Editing a minibinder against Lipase 2

The target was Lipase 2, from Bacillota.

Target sequence: MKSFICEMFYKQRAAFEQSCASRGKEYPLPEDVFLQSDIFYDEKHVPAHRLDVYRPRGRDGEILPVIVNVHGGGLLIGNKEFNRPFCASLCEAGYLVFSIEYRLIPDCLFYDQLTDLHLALDFIRDHLTEYGGDISHIYACGDSGGACLLTYGIAMQRSTALAQAAGVTPSDLPVRALGLVSGMFYTNRLDQIGLFLPRYLYGRHYKKSAFAPYVSPEHPDIVTSLPPSLLITSDNDNLQSYTLNFEKALRRHQMPHKLINYPKDPRLTHAFSAFYPELPESREVIHHLIHFFEHTGEECKGGCVS

Starting binder: DKEEKLEELVELILDFIERVEENPGRFTREDVEEEMEKLLKLFKKNGLDPELFEFFVQFLNDFYEKYLEERD

Predicted complex (target, then binder):
């Protein structure tokens, strides 16, 4: 008998691919953006181990600041092409952008997704000079499930205990700040999203594992290990409470961060900057990310100690 | 507390589903129906949110329909 839960997840993925994912591949790039797509970041050429590189045209030979983008989709769905308009906008702002792909639940566990992230970060580190990236100005952003993956992935660069509990060897690529857009920060909430997800993220017996304390994103080893973080949500985001609660955890630990919460507007839904890139507010999200990254030193005054 | 009891109930439901999926021939239709009833009674006994109860009823019914289809 085929797995009922896995079939449910595959149905969600198929529905997303039918309605949303193909539009990213057909998105006309701005004339000032150069794209290299589907570069493998491992030697085994695992199909999900691909990234895209966005570079501003006419700036060859310049060393550019870097953004790593991690796509959303609840860790179950989505692809790097869905974020193509978002990544192109970041690139137009003068950034070298790496947009990564990774394996999806239920084909793997969350630990495998963290491994994929760090393999991609190692590839970026090893090829940064080739692509013209500035090692001193590397930032990362992600939406929804991508923000979840980044939160854990970047925290474990500074927390050996977290990395060991996950069984992951973190990359040493220095990420200076995070942009966390409509983050799916919690998998331990007892709502319709969180009921089945933990078993398929962390494994059948995860409550007895070394990782069990870290299922809560508010664990001090996670929260105090993050670089300065910009959190973005809206009153019409169905996951708004996750961002607001995680902001409280950052504030409680006196971690440098900023919250941007868009007011009630039916257009400004979950991850609207990825789904509706033409909205003025979606363009404002790009500006907020760039401004935050450019001013990271000012944001770090009280708590940016590694 | 109620959150810990809900987590335990979810694990029981998923364990049940996996046992049926691994060994479908070891379960009669009546065996599956009885276990589903036990799980739903346990949900009510723990005084959990009515919206979640309705969700679990529909979830278990969807599983039961799949079980019936794959027996043939």
């Amino acid at each position: 008998m085929k797995s009922f839960i896995c079939e449910m997840f595959y149905k969600q993925r198929a529905a997303f691919e039918q309605s949303c994912a193909s539009r990213g591949k057909e998105y006309p790039l701005p004339e000032d953006v150069f794209l290299q797509s589907d570069i493998f970041y491992d030697e085994k050429h695992v199909p999900a181990h691909r990234l895209d590189v966005y570079r501003p045209r006419g700036r060859d030979g310049e060393i550019l600041p870097v953004i790593v983008n991690v796509h959303g989709g609840g860790l179950l769905i989505g692809n790097k092409e869905f974020n193509r308009p978002f990544c192109a906008s970041l690139c137009e702002a003068g950034y070298l952008v790496f947009s990564i792909e990774y394996r999806l639940i239920p084909d793997c566990l969350f630990y495998d997704q963290l491994t994929d992230l760090h393999l991609a970060l190692d590839f970026i580190r090893d090829h940064l000079t080739e692509y013209g990236g500035d090692i001193s100005h590397i930032y990362a952003c992600g939406d929804s499930g991508g923000a979840c993956l980044l939160t854990y992935g970047i925290a474990m660069q500074r927390s050996t205990a977290l990395a060991q509990a996950a069984g992951v060897t973190p990359s040493d690529l220095p990420v200076r700040a995070l942009g966390l857009v409509s983050g799916m920060f919690y998998t331990n909430r007892l709502d319709q999203i969180g009921l089945f997800l933990p078993r398929y993220l962390y494994g059948r017996h995860y409550k007895k594992s070394a990782f069990a304390p870290y299922v809560s994103p508010e664990h001090p080893d996670i929260v105090t290990s993050l670089p300065p973080s910009l959190l973005i949500t809206s009153d019409n985001d169905n996951l708004q409470s996750y961002t607001l609660n995680f902001e409280k955890a950052l504030r409680r630990h006196q971690m440098p961060h900023k919250l941007i919460n868009y007011p009630k507007d039916p257009r400004l839904t979950h991850a609207f900057s990825a789904f509706y890139p033409e909205l003025p507010e979606s363009r404002e999200v790009i500006h907020h990310l760039i401004h935050f990254f450019e001013h990271t030193g000012e944001e770090c005054k009280g708590g940016c100690v590694s | 507390d109620k959150e810990e009891k809900l987590e335990e109930l979810v694990e029981l439901i998923l364990d049940f589903i996996e046992r049926v999926e691994e060994n479908p021939g070891r379960f009669t239709r009546e065996d599956v129906e009885e276990e589903m009833e036990k799980l739903l009674k346990l949900f009510k006994k723990n005084g959990l949110d009515p919206e979640l109860f309705e969700f679990f009823v529909q979830f278990l019914n969807d599983f039961y329909e799949k079980y019936l289809e794959e027996r043939d």

All structures and outcomes here were computed rather than measured, and every verdict on binding rests on a predicted score for the interface.

1. The binder edit p.Lys66Asn was predicted to weaken binding. From the binder's third helix, Lys66 had lain against target Met1 and Phe4, hydrogen-bonded to the backbone of target Lys2 and formed a salt bridge with target Glu7. Asparagine kept only the Phe4 contact, probably because it was too short to reach the rest. The starting binder remained the current lead.

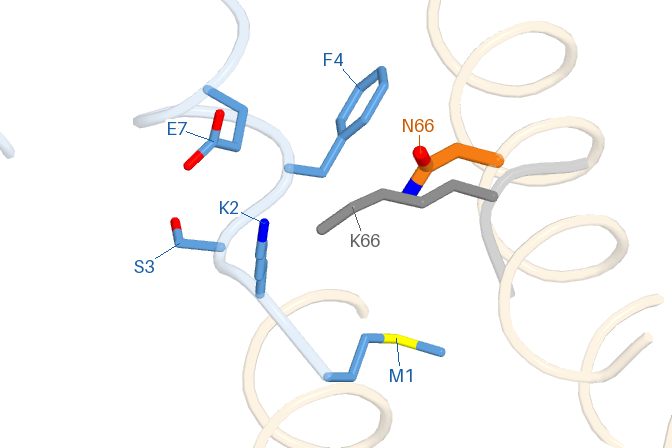
Binder p.Lys66Asn near target Met1, Lys2, Phe4 and Glu7, with the old side chain in gray, the new one in orange and target residues in blue. Here and below, any dashes link polar atoms that lie close in one sampled model; the description keeps to bonds found in a majority of the models.

2. Combining p.Glu7Leu, p.Val10Ile, p.Glu11Ala and p.Glu18Lys in the first helix gave a mutant far inferior by the score. Binder Glu7 had paired with target Lys207, Glu11 with target Arg199, and Glu18 with target Arg199 and Arg204, while Val10 had touched target Leu195. The mutant could not be placed reliably on the target. Stripping three acids from a surface facing basic residues was a plausible cause, though no edit was tested alone.

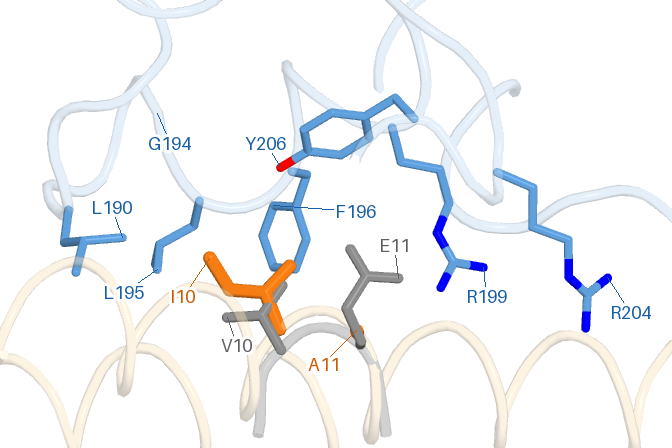
Binder p.Val10Ile and p.Glu11Ala, overlaid on the earlier pose, near target Leu195, Arg199 and Arg204.

3. With p.Glu70Met, the score was essentially unchanged, and the current lead stayed. Binder Glu70 had touched target Met1 and hydrogen-bonded to the target Lys2 backbone, but it also sat near the like charge of target Glu7. Methionine made no lasting contact, so relief from repulsion may have offset the lost interactions.

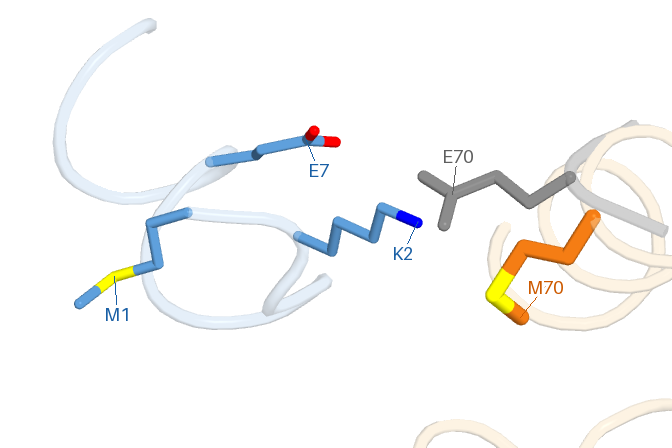
Binder p.Glu70Met near target Met1, Lys2 and Glu7.

4. The mutant carrying p.Glu7Phe, p.Leu52Trp, p.Phe56Trp and p.Lys66Thr was inferior by the score. Binder Phe7 traded the salt bridge to target Lys207 for contact with target Leu190 and Leu195. Trp52 reached target Asp191, Gln192 and Leu195, and Trp56 stayed on target Phe196. Thr66, like asparagine before it, held only target Phe4. The added aromatic surface apparently did not make up for the lost polar interactions.

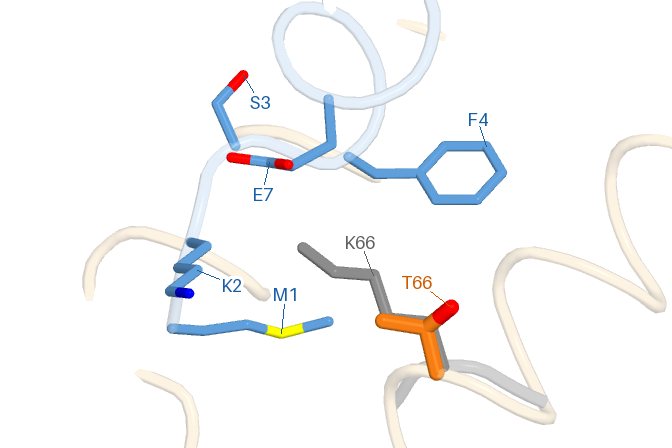
Binder p.Lys66Thr near target Met1, Lys2, Phe4 and Glu7.

5. On its own, p.Val20Leu was predicted to weaken binding greatly. Valine, in the binder's first helix, had only grazed target Met1, and the mutant had no dependable pose. So marginal a contact did not explain the drop; leucine may have disturbed the binder's own packing.

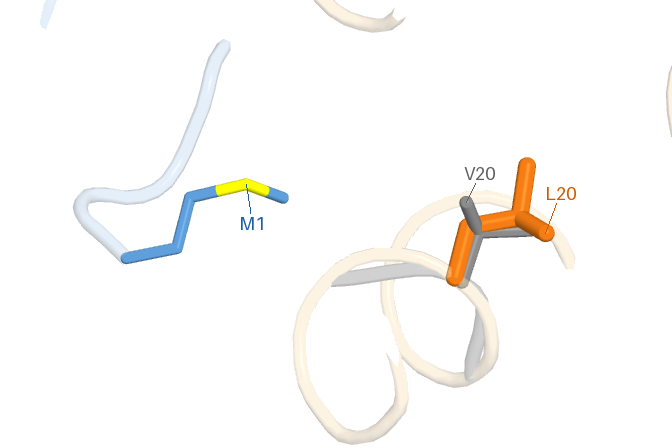
Binder p.Val20Leu beside target Met1.

6. Together, p.Asp15Thr, p.Glu18Leu, p.Phe55Glu and p.Phe56Leu were far inferior by the score, and the position of the binder became uncertain. Its Asp15 and Glu18 had each formed salt bridges with target Arg199 and Arg204. Both phenylalanines had rested on target Phe196, with Phe55 also covering target Gln192 and Leu195. The edits removed charge pairs and put an acid against a greasy patch, and either could have been costly.

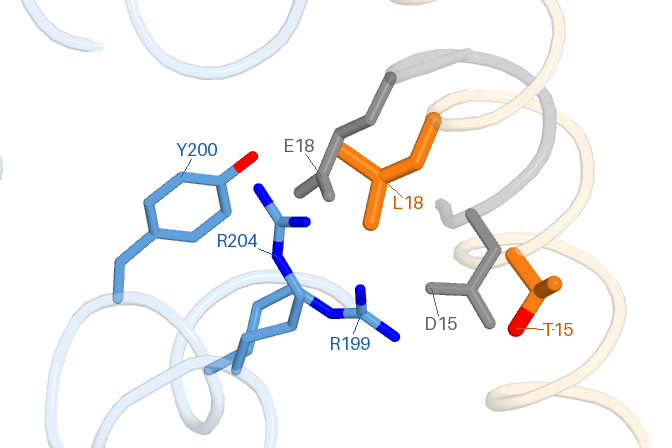
Binder p.Glu18Leu and p.Asp15Thr near target Arg199, Tyr200 and Arg204.

7. Pairing p.Leu6Tyr with p.Asp15Lys weakened predicted binding. Binder Tyr6 met target Leu190 and Leu195 just as leucine had, whereas Lys15 lost the salt bridges to target Arg199 and Arg204 and found no new partner. The charge reversal looked the likelier cause, since arginines would repel a lysine, but it was not isolated.

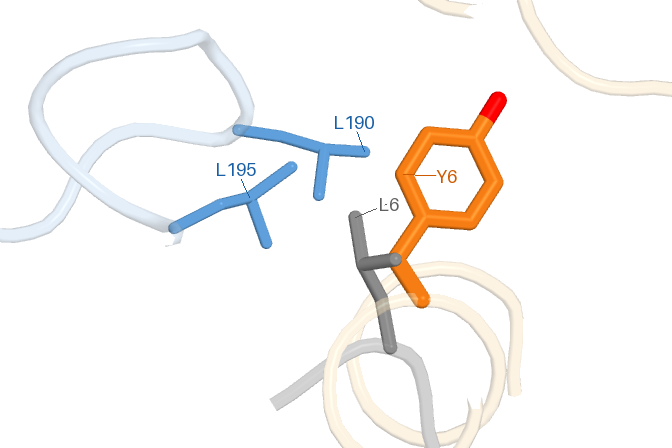
Binder p.Leu6Tyr near target Leu190 and Leu195.

8. The edits p.Glu7Asp and p.Glu21Lys were predicted to weaken binding sharply, leaving no trustworthy pose. The first shortened the acid that had paired with target Lys207. The second reversed the charge of a residue that had touched target Met1 and Ser3 and hydrogen-bonded to the target Phe4 backbone. A lysine side chain cannot accept a hydrogen bond from a backbone amide, which may have been the greater loss.

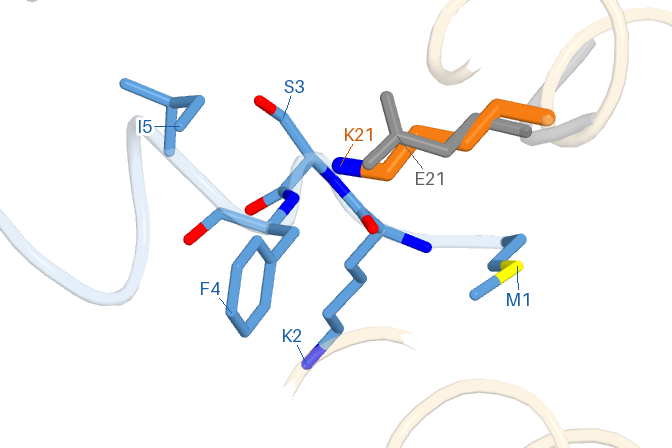
Binder p.Glu21Lys, overlaid on the earlier pose, near target Met1, Ser3 and Phe4.

9. The edit p.Lys66Tyr proved superior by the score and gave a new current lead. Tyrosine gave up the salt bridge to target Glu7, but it kept the hydrogen bond to the target Lys2 backbone and lay against target Met1, Lys2, Phe4 and Glu7. Set beside asparagine and threonine, this suggested that reach and broad contact mattered more here than charge.

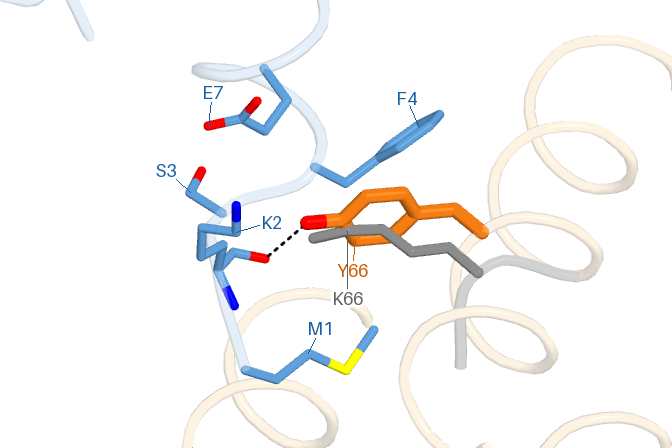
Binder p.Lys66Tyr near target Met1, Lys2, Phe4 and Glu7.

10. Adding p.Leu52Asn left predicted binding about the same, and the edit was not kept. In the current lead, this third-helix leucine only brushed target Leu195, and asparagine made no stable contact. There seemed to be little to lose in this pose.

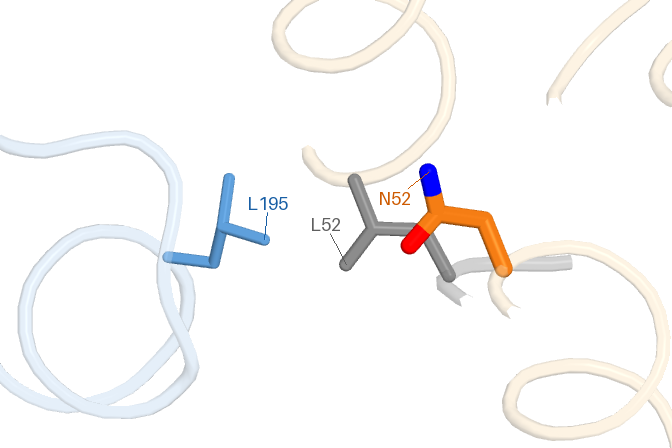
Binder p.Leu52Asn beside target Leu195.

11. The set p.Glu7Asp, p.Arg26Ala, p.Phe59Ile and p.Asp62Gly was predicted to strengthen binding, and all four edits entered the current lead. Binder Asp7 kept the salt bridge to target Lys207 and added one to target Arg199, while binder Asp15 and Glu18 lost theirs to that arginine. Phe59 had touched target Phe4, Ile5 and Phe196, but Ile59 only skimmed target Phe4 and Met8. Gly62 loosened the contact with target Phe4, and loop position 26 stayed clear of the target. No single edit could be credited, though the tolerance of Asp7 here pointed toward Lys21 as the trouble in mutant 8.

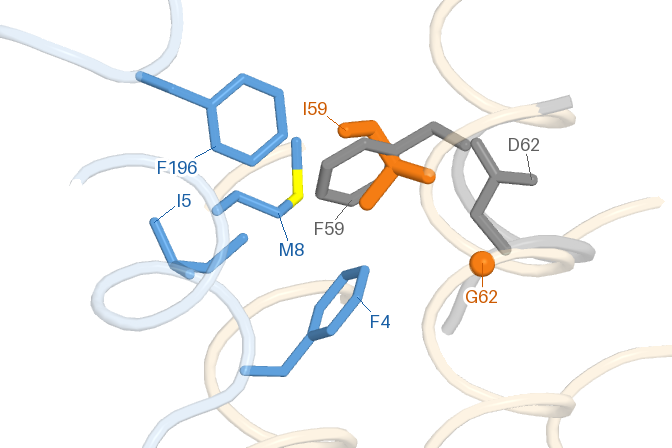
Binder p.Phe59Ile and p.Asp62Gly near target Phe4, Ile5, Met8 and Phe196.

12. A mutant with p.Glu3Asp, p.Leu6Trp, p.Leu14Tyr and p.Leu52Val was markedly inferior by the score. Binder Asp3 largely withdrew from target Leu190, Trp6 touched target Leu190 and Leu195, and Val52 remained marginal. Leu14 had rested on target Phe196 and Arg204; tyrosine instead met target Arg199 and hydrogen-bonded to the target Leu195 backbone. Binder Asp7 also lost its salt bridge to Arg199, while Glu18 regained one. Bulkier side chains may have unsettled the fit of the first helix.

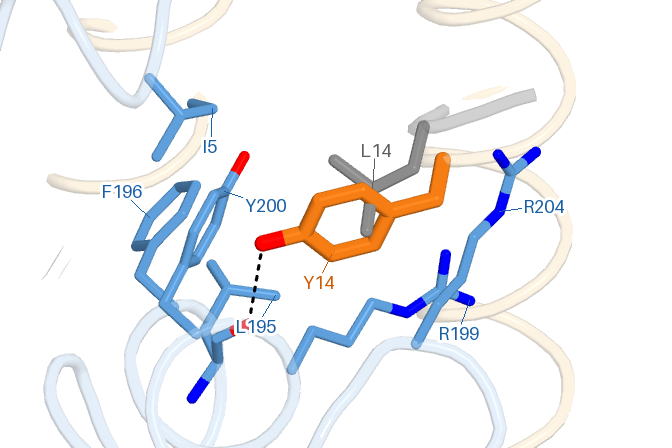
Binder p.Leu14Tyr near target Leu195, Phe196, Arg199 and Arg204.

13. With p.Glu3Lys and p.Arg19Glu, the mutant was superior by the score and became the current lead. Binder Glu3 had touched only target Leu190. Lysine stretched along target Asn188, Arg189, Leu190, Gly194 and Leu195 and hydrogen-bonded to the Gly194 backbone. Target Arg199 switched from binder Asp7 back to Asp15 and Glu18. Lys3 was the more obvious contributor, but Glu19, despite making no steady contact, could have helped by making the helix more acidic near the target's arginines.

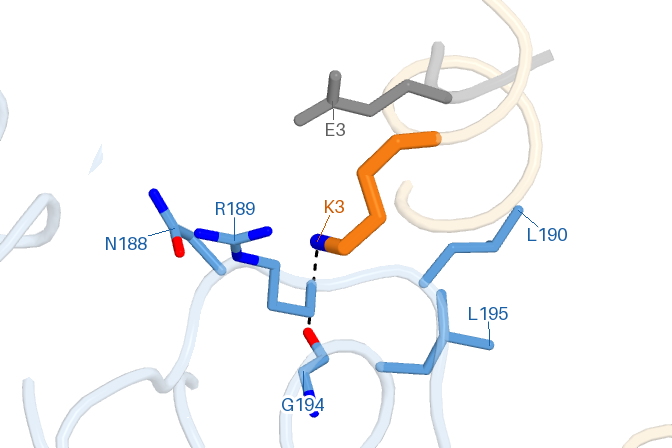
Binder p.Glu3Lys near target Asn188, Arg189, Leu190, Gly194 and Leu195.

14. Tried on this current lead, p.Leu52Asn was predicted to weaken binding severely. Binder Leu52 had by now settled against target Asp191, Gln192 and Leu195, and asparagine lost those contacts. Farther away, binder Glu21 and Pro24 let go of target Met1, suggesting a shifted pose. The edit that had been neutral in mutant 10 probably became costly because the leucine had joined the interface.

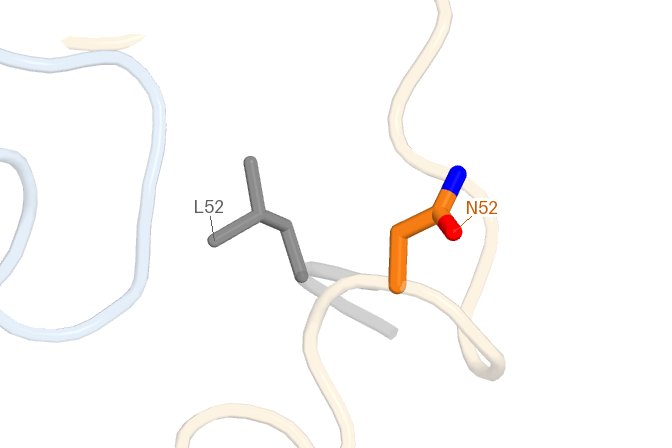
Binder p.Leu52Asn, with the old binder overlaid on the new pose.

15. The pair p.Leu40Lys and p.Asp72Ser made no real difference to the score and was not kept. Neither binder position, one in the second helix and one at the chain's end, held a steady contact with the target before or after.

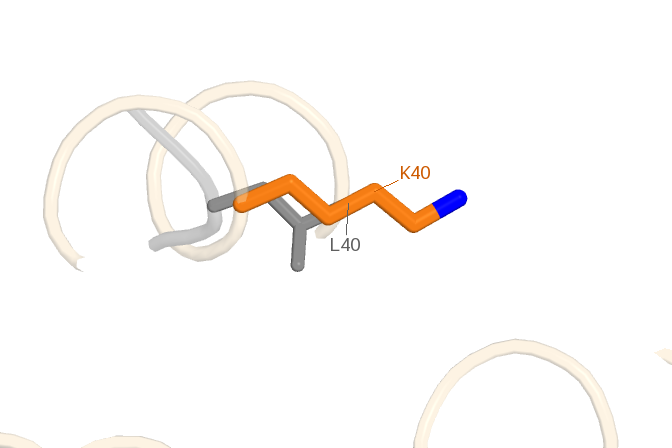
Binder p.Leu40Lys, with no target residue close enough to be drawn.

The best design was mutant 13, far superior to the start by the score and with a confidently predicted interface. It carried p.Glu3Lys, p.Glu7Asp, p.Arg19Glu, p.Arg26Ala, p.Phe59Ile, p.Asp62Gly and p.Lys66Tyr.

Final binder: DKKEKLDELVELILDFIEEVEENPGAFTREDVEEEMEKLLKLFKKNGLDPELFEFFVQILNGFYEYYLEERD

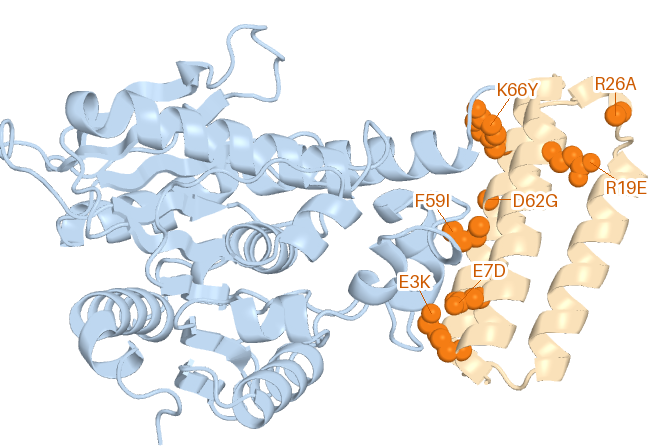
The final complex, with the target in pale blue, the binder in pale orange and side chains that differ from the start as orange spheres.

Against this target, the predictions favored a hydrophobic center bordered by acids. Binder Leu6, Val10, Leu14, Leu52, Phe55 and Phe56 covered target Leu190, Leu195 and Phe196, while acids at binder positions 7, 11, 15 and 18 paired with target Lys207, Arg199 and Arg204. At the edges, the favored side chains could reach the target's backbone: Lys3 to target Gly194, Glu21 to target Phe4, and Tyr66 to target Lys2, with its ring against target Met1 and Phe4.

The predictions argued against a short side chain at binder position 66, leucine at 20, and asparagine at 52 once that position was engaged. On the weaker evidence of combined edits, they also discouraged removing or reversing the first helix's arginine-facing acids or Glu21, putting a charge at 55, and placing bulky aromatics at 6 and 14.